# Tuning a minibinder against a Bacteroidales M15 peptidase

The target, an M15 family peptidase from Bacteroidales (possibly just one domain of it): MICTEGFAQNDFTISEVKTDTTLASLSVLHVNENGKTCKGVIICNKKIAKDLIDIFRNLYKARYPIHSIRPASEYGNDDERSMSDNNTSCYNPRRTRNGGLSKHARGMAVDVNPLWNPCIHISDRNAGLIEPKNAKRTRKSTPKEPRIDKNDLCYRLFIRHGFKWGGAWKSLKDYQHFEK

The starting minibinder, 76 residues long: MDNMTYEQLLALYRALRRSPNPDYDLMEEAVIAILEQGAPENMRYLVSGDFADDADAAAADADDEDRYRRRRRRRR

This is the structural model for those sequences.
């Protein structure tokens, strides 16, 4: 029997990405900061698809606020545009770091609520840069706009699934970022 | 940080960077306070000579406990 009252099983699915067989398309539910149930799409590496389904199902069950979950391609793979809209995303083939591909370029990293959880450059060559440029600067969590830290449900779910968190880095703090 | 002037914040940040054992949490607080005052470009001027090539950037990342075995910083 298919459960439809916002119950996770029928609304949390994995499907193929026909143009790239290393990727999967995840259909999920989330609750936004206004308490509204929304549908989301995550494009990710097949290797983490089951991890992400479980993580996002549990975030949904807990009514953890997520602003939006859309593929980076809806923003033209422009990470600043996606982050500025507070969009949770994974696969972005244009993401690079230090001349190489980032984990986002292989669908192995997720940015969660980037506007509320910025990447802050502390002591690297980009010190003083904040991403997105319009990021909320306070680290003070509220029920409607949670901040990811080691006590946060989102953090605990990702860590339980073996992800590493960018907020633990020292030369920059990438609070939105989880990678596997 | 609430009562520090911009010049005091920049001086604090510079002192923290020169420390042989930097307090990265306090450094972050200083950066956030500087960002709230809207002039982060002066921090980048202070660091511009420290990263002459990718090896210098990788060495900075290698001092991070959670990134110890990495050779490169992730860029967003």
């Amino acid at each position: 029997m298919i459960c439809t009252e916002g119950f996770a099983q029928n609304d949390f699915t994995i499907s193929e990405v026909k143009t790239d067989t290393t990727l999967a398309s995840l259909s999920v539910l989330h609750v936004n900061e206004n308490g509204k149930t929304c549908k989301g799409v995550i494009i990710c590496n097949k290797k983490i698809a089951k991890d992400l389904i479980d993580i996002f199902r549990n975030l949904y069950k807990a009514r953890y606020p997520i602003h939006s979950i859309r593929p980076a391609s809806e923003y033209g793979n422009d990470d600043e545009r996606s982050m500025s809209d507070n969009n949770t995303s994974c696969y972005n083939p244009r993401r690079t770091r230090n001349g190489g591909l980032s984990k986002h370029a292989r669908g192995m990293a997720v940015d969660v609520n980037p506007l509320w959880n910025p990447c802050i450059h502390i002591s690297d060559r980009n010190a003083g840069l904040i991403e997105p440029k319009n990021a909320k600067r306070t680290r003070k969590s509220t029920p409607k706009e949670p901040r990811i830290d080691k006590n946060d449900l989102c953090y605990r779910l990702f860590i339980r699934h073996g992800f590493k968190w960018g907020g633990a880095w020292k030369s920059l703090k990438d609070y939105q970022h989880f990678e596997k | 940080m609430d009562n520090m002037t911009y010049e005091q914040l920049l001086a604090l940040y510079r002192a923290l960077r020169r420390s042989p054992n930097p307090d990265y949490d306090l450094m972050e607080e200083a950066v956030i306070a500087i960002l709230e005052q809207g002039a982060p470009e002066n921090m980048r001027y202070l660091v511009s000579g420290d990263f002459a090539d990718d090896a210098d950037a990788a060495a900075a990342d290698a001092d991070d406990e959670d990134r110890y075995r990495r050779r490169r910083r992730r860029r967003r």

At the outset, the binder's second helix lay against the target's Ile120 and Ile122, near Lys173 and Tyr175. Its first helix reached the backbone of target Ile122 and Ser123, its third met Ala127 and Gly128, and an arginine-rich tail ran past target Trp169 toward Asp111 and Asp174.

All structures and binding effects here were computed rather than measured, and could be wrong. A script chose the swaps, applying each set to the best design so far, the baseline.

## Around the target's Ile122

With Arg17Met/Val31Pro/Glu36Arg on the binder, predicted affinity fell steeply. The design could not be placed reliably, so any explanation is an inference. Arg17 had hydrogen-bonded to the backbone of target Ser123, a role methionine cannot fill. Val31 had rested on target Ile122, and proline tends to break a helix. Arg36 also brought positive charge near target Arg137.

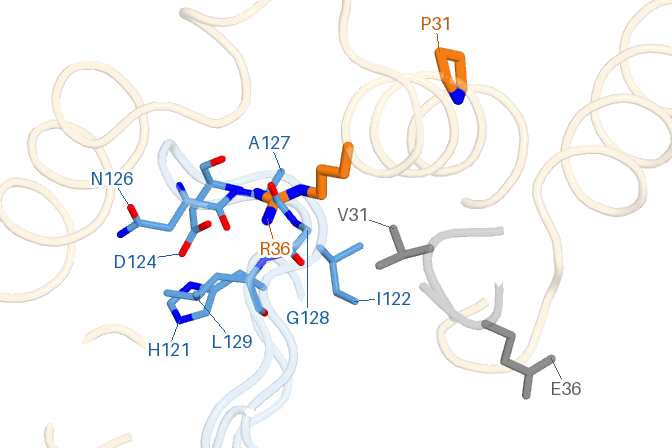
Val31Pro and Glu36Arg laid onto the earlier pose near target His121, Ile122 and Gly128, with old side chains gray, new ones orange and target residues blue. Throughout, dashed lines are the polar contacts of just the one model drawn; a bond that most other predictions lack is treated as absent in the text.

Ile32Phe/Arg75Asp versus the baseline: the predicted advantage went to the baseline. The binding arrangement was again uncertain. Ile32 had leaned on target Ile120, where a rigid ring may fit poorly, while the tail's Arg75 had lain against target Arg97. Either swap could have been responsible.

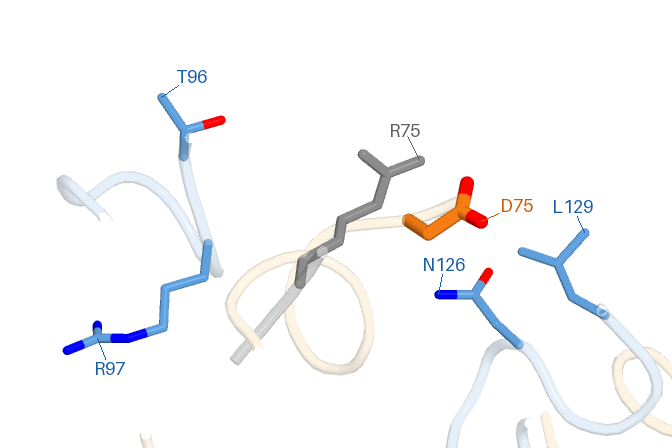
Arg75Asp laid onto the earlier pose, with target Thr96, Arg97, Asn126 and Leu129.

What Glu28Phe/Arg44Leu did, basically, was slash predicted binding. No dependable model of the complex emerged. Glu28 had nestled against target Ile122, Lys173 and Tyr175, hydrogen-bonding to the tyrosine, and phenylalanine offers neither that bond nor a negative charge. Arg44 had only brushed target Arg125 through Ala127, making Glu28 the likelier loss.

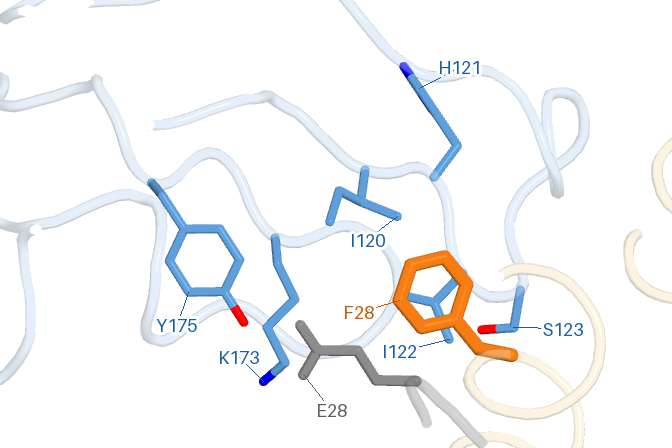
Glu28Phe laid onto the earlier pose, among target Ile120, Ile122, Lys173 and Tyr175.

When the binder carried Tyr24Trp/Val31Thr/Arg73Gln, its predicted affinity held roughly steady, and the baseline stayed. Trp24 kept tyrosine's contact with target Lys170 and added Ser171. The more polar Thr31 only grazed target Ile122, and Gln73 gave up a faint touch on target Arg97 and Asn98. The binder shifted, losing Arg17's hydrogen bond while Val47 reached target Ser123. Gains and losses may have cancelled.

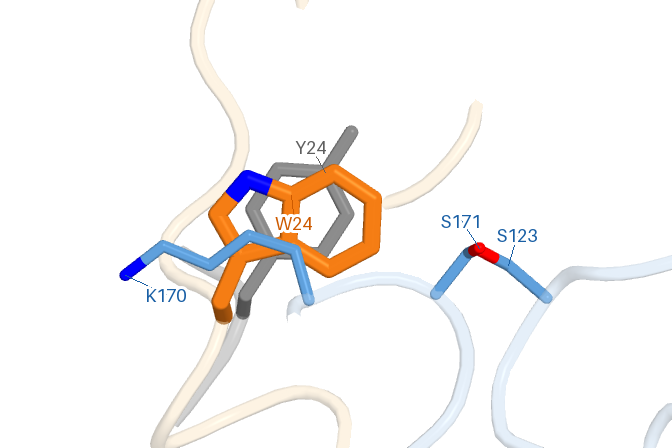
Tyr24Trp beside target Ser123, Lys170 and Ser171.

Val31Ile/Phe51Tyr/Arg71His against the baseline: advantage to the variant in modelled binding, and it became the new baseline. One carbon larger than valine, Ile31 covered target Gly128 as well as Ile122, plausibly a better fit to this nonpolar patch. Tyr51 kept only Arg125 of phenylalanine's target partners, and His71 skimmed target Trp169. As the binder resettled, Glu28 formed a salt bridge with target Lys173, and Ile32 moved from target Ile120 to Arg137.

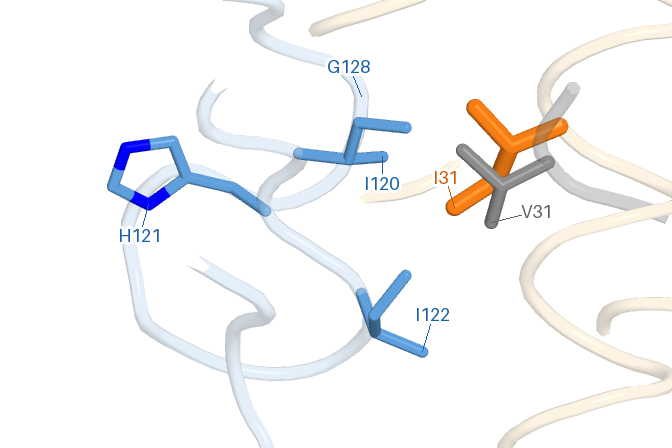
Val31Ile with target Ile120, His121, Ile122 and Gly128.

## The target's Arg125 to Arg137 stretch

The effect of Tyr13Met/Arg44Tyr was a large drop in predicted binding. Tyr13 had hydrogen-bonded to the backbone of target Ile122, whereas methionine, lacking a hydroxyl, hardly touched it. Tyr44 made more contact than arginine had, lying on target Arg125 and bonding backbone to backbone with Ala127, but Val47 lost its hold on that alanine. The new contacts apparently did not make up for the old.

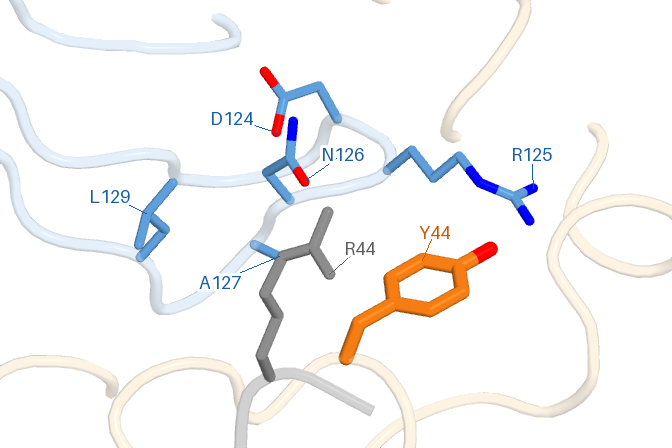
Arg44Tyr alongside target Arg125, Asn126, Ala127 and Leu129.

With Leu35Tyr/Glu36Asp/Ala60Val, the binder's expected affinity rose, and the swaps were kept. Tyr35 preserved leucine's packing on target Ile130 and Arg137 and added a hydrogen bond to the backbone of Lys133. Asp36 made a salt bridge with target Arg137, which the longer glutamate had merely approached. Val60 lightly touched target Ser171, and Ile31 reached target Ile130. The two new polar links are attractive explanations, though neither was tested alone.

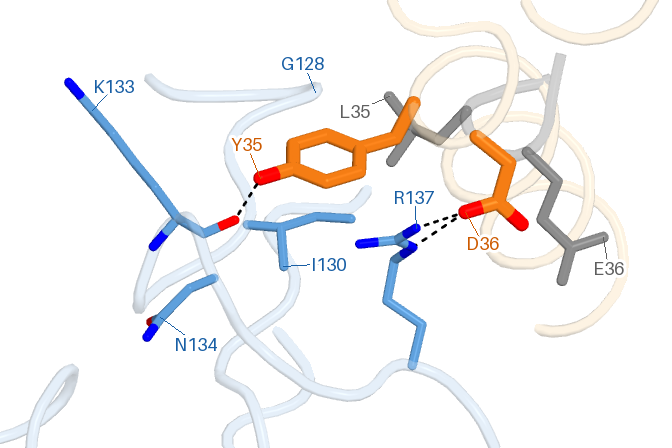
Leu35Tyr and Glu36Asp near target Ile130, Lys133 and Arg137.

Val47Leu/Arg70Gly versus the baseline: the predictions favored the variant, which took over. In the third helix, Val47 had by now only fleeting contact with the target, and the longer leucine settled onto target Ala127. Position 70 had no lasting partner before or after. With the binder slightly repositioned, Tyr35 hydrogen-bonded to the backbone of target Gly128 and Arg44 packed against that glycine. Leucine's extra reach may have helped seat this edge.

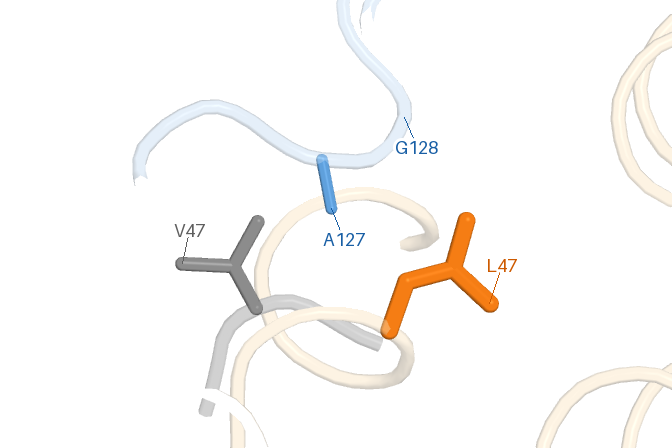
Val47Leu near target Ala127 and Gly128, with the old binder laid onto the new pose.

What Tyr13Phe/Leu47Lys did was reduce computed binding. The binder adopted a different pose. Phe13, which is tyrosine without its hydroxyl, lost the bond to target Ile122, just as methionine had. Lys47 lay against target Asn126 instead of Ala127, and its charge may have been unwelcome so near target Arg125.

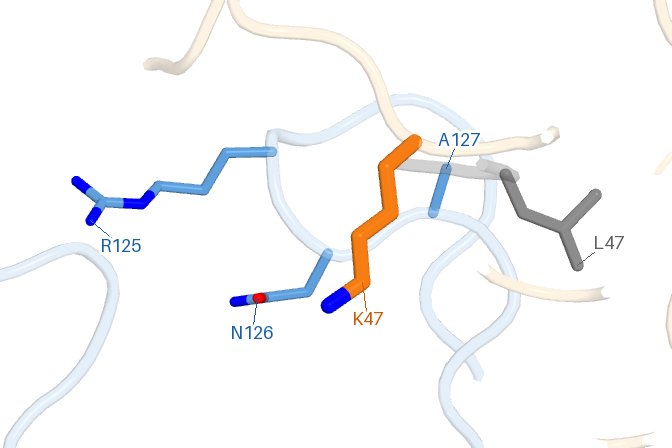
Leu47Lys with target Arg125, Asn126 and Ala127, the old binder laid onto the new pose.

## The second helix and its surroundings

Given Glu28Arg/Asp56Phe, the binder's predicted affinity plunged. Its position on the target became unclear. Glu28 had been packing on target Ile120 and Ile122, hydrogen-bonding to Tyr175 and pairing with Lys173. Arginine would face that lysine with a like charge, a probable source of trouble. Asp56 had made only glancing contact with target Asp124.

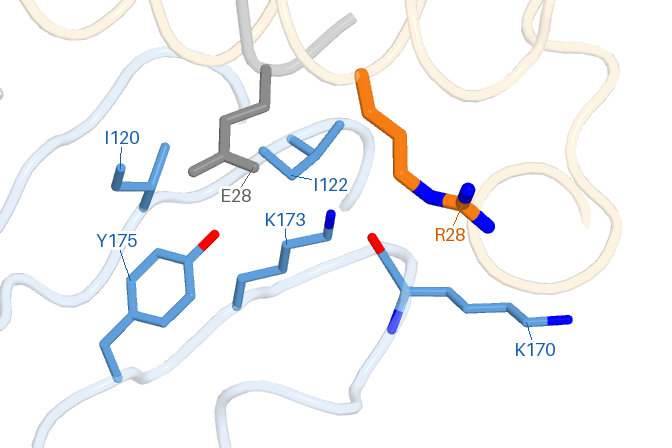
Glu28Arg laid onto the earlier pose, with target Ile120, Ile122, Lys173 and Tyr175.

Met43Leu/Asp54Asn against the baseline: the variant had the predicted advantage and was carried forward. Met43 had brushed target Gly128, while Leu43 made no consistent contact, and neither did either residue at position 54. The binder shifted, but the contacts do not explain the gain.

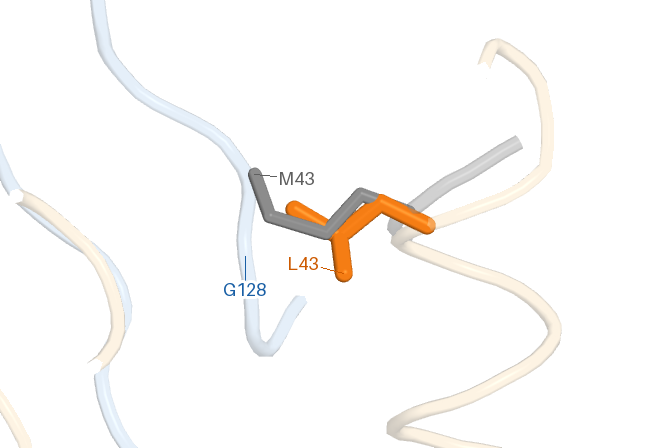
Met43Leu near target Gly128.

In essence, Met27Glu/Ile32Gln/Arg76Met cut modelled binding sharply. The complex could not be modelled with confidence. Met27 had covered target Ile122 and Ile32 had rested on target Arg137, so two greasy contacts on the second helix were handed to polar side chains, which are costly to bury. Arg76, despite its salt bridges in the starting design, had by then only grazed target Lys103.

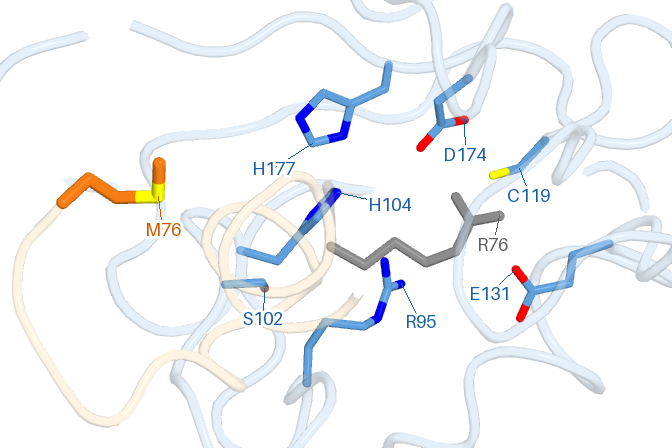
Arg76Met laid onto the earlier pose, near target Arg95, His104, Asp174 and His177.

When Tyr24Leu/Asp64Ile went in, predicted affinity fell. Tyr24 had spanned target Lys170 and Ser171, but leucine reached only the lysine. Ile64 found target Leu172 where aspartate had been unengaged, while Arg44 slipped off target Gly128. Since tryptophan had been tolerated at position 24, a broad ring may suit this surface better than a branched chain.

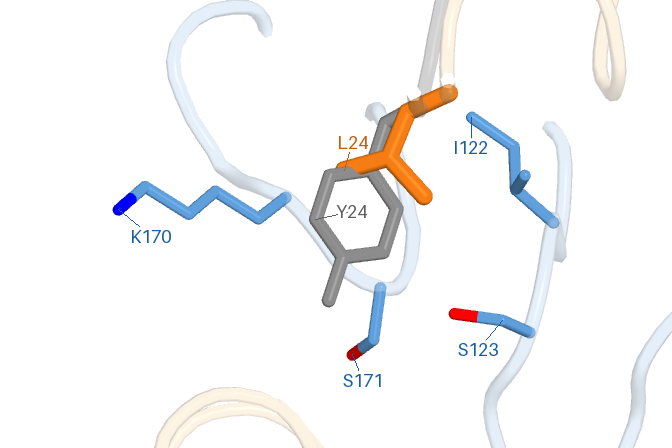
Tyr24Leu with target Ile122, Ser123, Lys170 and Ser171.

## The rim and the tail

Tyr6Phe/Ala62Glu versus the baseline: advantage to the variant in predicted binding, making it the next baseline. Neither position, one in the first helix and one in the long loop, held on to the target before or after. The pose moved, but no contact accounts for the improvement.

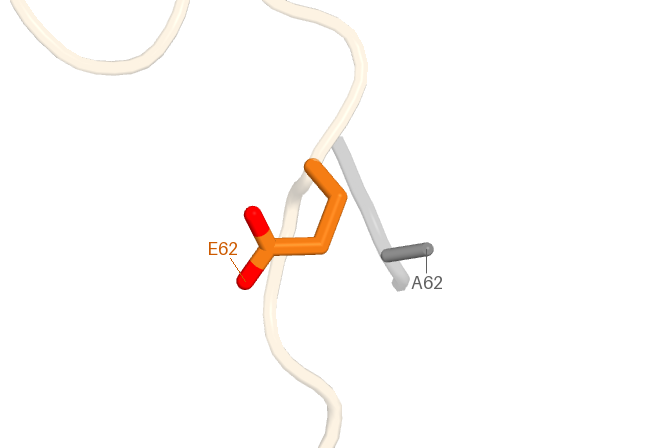
Ala62Glu, with no target residue close enough to be drawn.

What Arg44Tyr/Gly70Glu did, basically, was weaken expected binding. Arg44 had hydrogen-bonded to target Asn126 and packed on Gly128 and Leu129. Tyrosine kept the bond and Leu129 but traded Gly128 for packing on Asn126. Glu70 lost glycine's slight touch on target Glu179, perhaps through charge repulsion. Ile31 and Ile32 actually gained contacts, so touching more of the target was not enough.

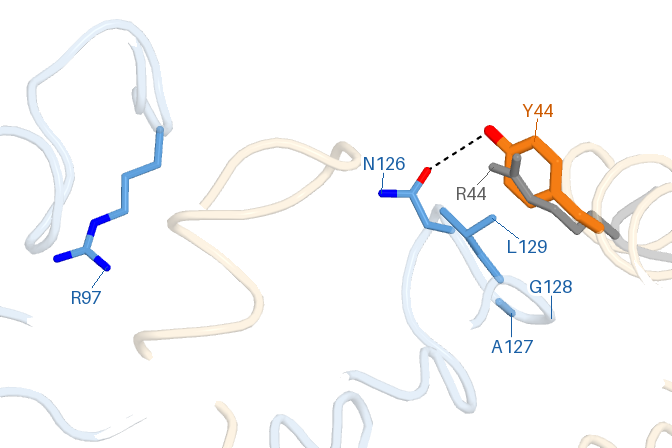
Arg44Tyr beside target Asn126, Ala127, Gly128 and Leu129.

With Glu28Phe/Tyr35Asp aboard, the binder's computed affinity dropped a long way. Phe28 left glutamate's polar partners, target Lys173 and Tyr175, and lay among Pro118, Ile120, Ile130, Lys136 and Arg137. Asp35 kept none of tyrosine's hold on target Gly128, Ile130 and Arg137. Arg17's hydrogen bond disappeared too, as did Tyr24's usual contacts. Losing both anchors probably let the helix slide.

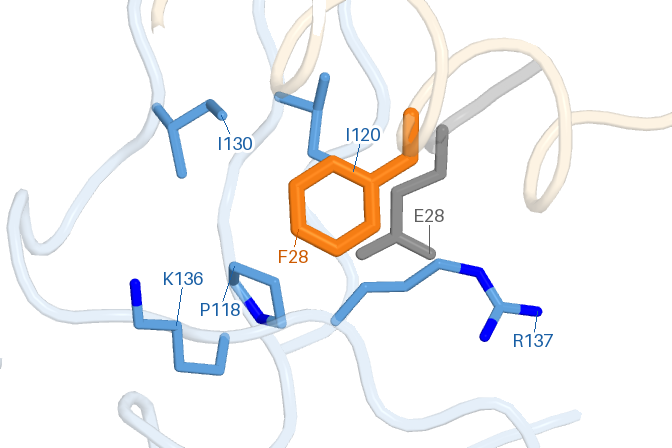
Glu28Phe among target Pro118, Ile120, Ile130, Lys136 and Arg137, with the old binder laid onto the new pose.

Tyr24Phe/Asp66Asn/Gly70Gln against the baseline: a predicted tie, so the swaps were not kept. Phe24 covered target Lys170 and Ser171 as tyrosine had, suggesting that the ring mattered more than the hydroxyl. Position 66 stayed out of contact, and Gln70 skimmed target Arg97 and Ser102. A new salt bridge from Arg72 to target Asp79 brought no evident net benefit.

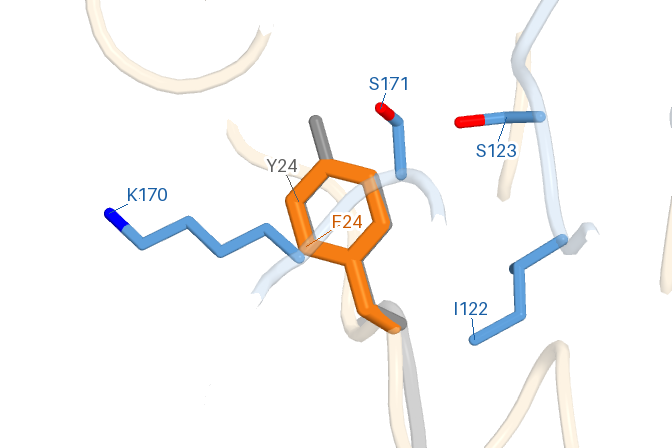
Tyr24Phe near target Ile122, Ser123, Lys170 and Ser171.

What Arg67Tyr/Arg75Glu did was leave predicted binding about where it was, and the baseline stood. Position 67 had no settled partner either way. Arg75 had paired with target Glu131, whereas Glu75 rested on target His104. That a charge reversal passed so quietly suggests the tail could rearrange at little cost.

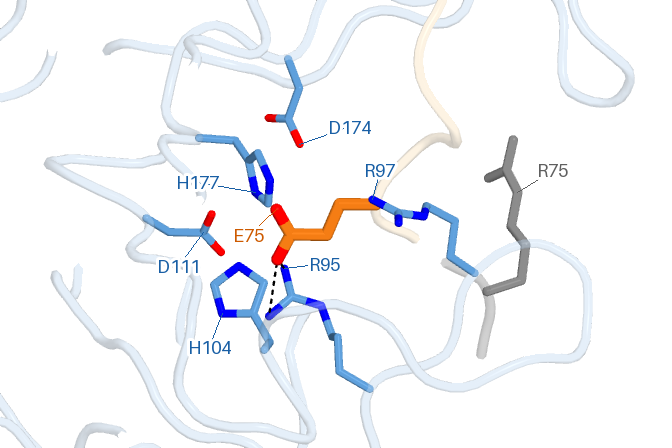
Arg75Glu near target Arg95, Arg97, His104 and Asp174, with the old binder laid onto the new pose.

## The whole interface

The best design overall was the one made by adding Tyr6Phe/Ala62Glu. It also carried Val31Ile/Phe51Tyr/Arg71His, Leu35Tyr/Glu36Asp/Ala60Val, Val47Leu/Arg70Gly and Met43Leu/Asp54Asn. It was predicted to bind far better than the start, with a confidently modelled interface.

Its sequence: MDNMTFEQLLALYRALRRSPNPDYDLMEEAIIAIYDQGAPENLRYLLSGDYADNADAAAVDEDDEDRYRGHRRRRR

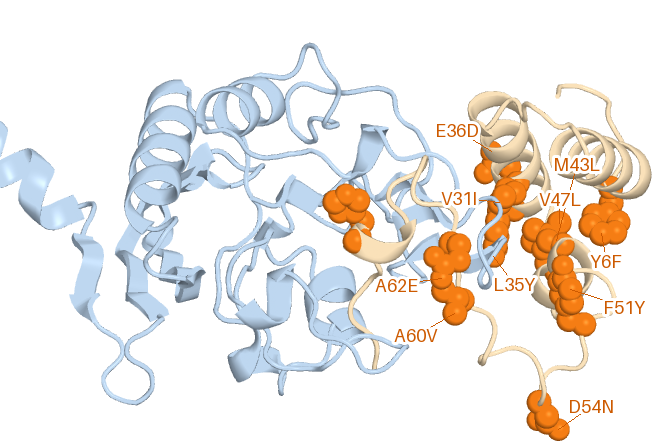
The final complex, with the target pale blue, the binder pale orange and side chains that differ from the start shown as orange spheres.

Because swaps always came in groups, the lessons for individual positions are inferences. The predictions favor an interface built on the binder's second helix. Nonpolar Met27 and Ile31 covered target Ile122, and Ile32 rested on target Arg137. Glu28 paired with target Lys173 and bonded to Tyr175, with Asp25 also meeting that lysine. Tyr35 combined packing on target Ile130 and Arg137 with a backbone bond to Gly128, and Asp36 supplied a negative charge for Arg137.

Around that core, the predictions favor an aromatic ring at position 24 over target Lys170 and Ser171, and hydrogen-bonding Tyr13 and Arg17 for the backbone of target Ile122 and Ser123. On the third helix, they favor Arg44 against target Asn126, Gly128 and Leu129, and leucine at position 47 on target Ala127. The tail's Arg73 paired with target Asp111 and Asp174, and Arg75 with Glu131, but tail contacts changed often and looked less dependable.

The predictions argue against removing the acid at position 28, the hydroxyl at 13 or the arginine at 44, since every design that did so lost ground. They also discourage proline in the second helix, charged or polar replacements at 27 and 32, a bulky ring at 32, aspartate at 35 and lysine at 47.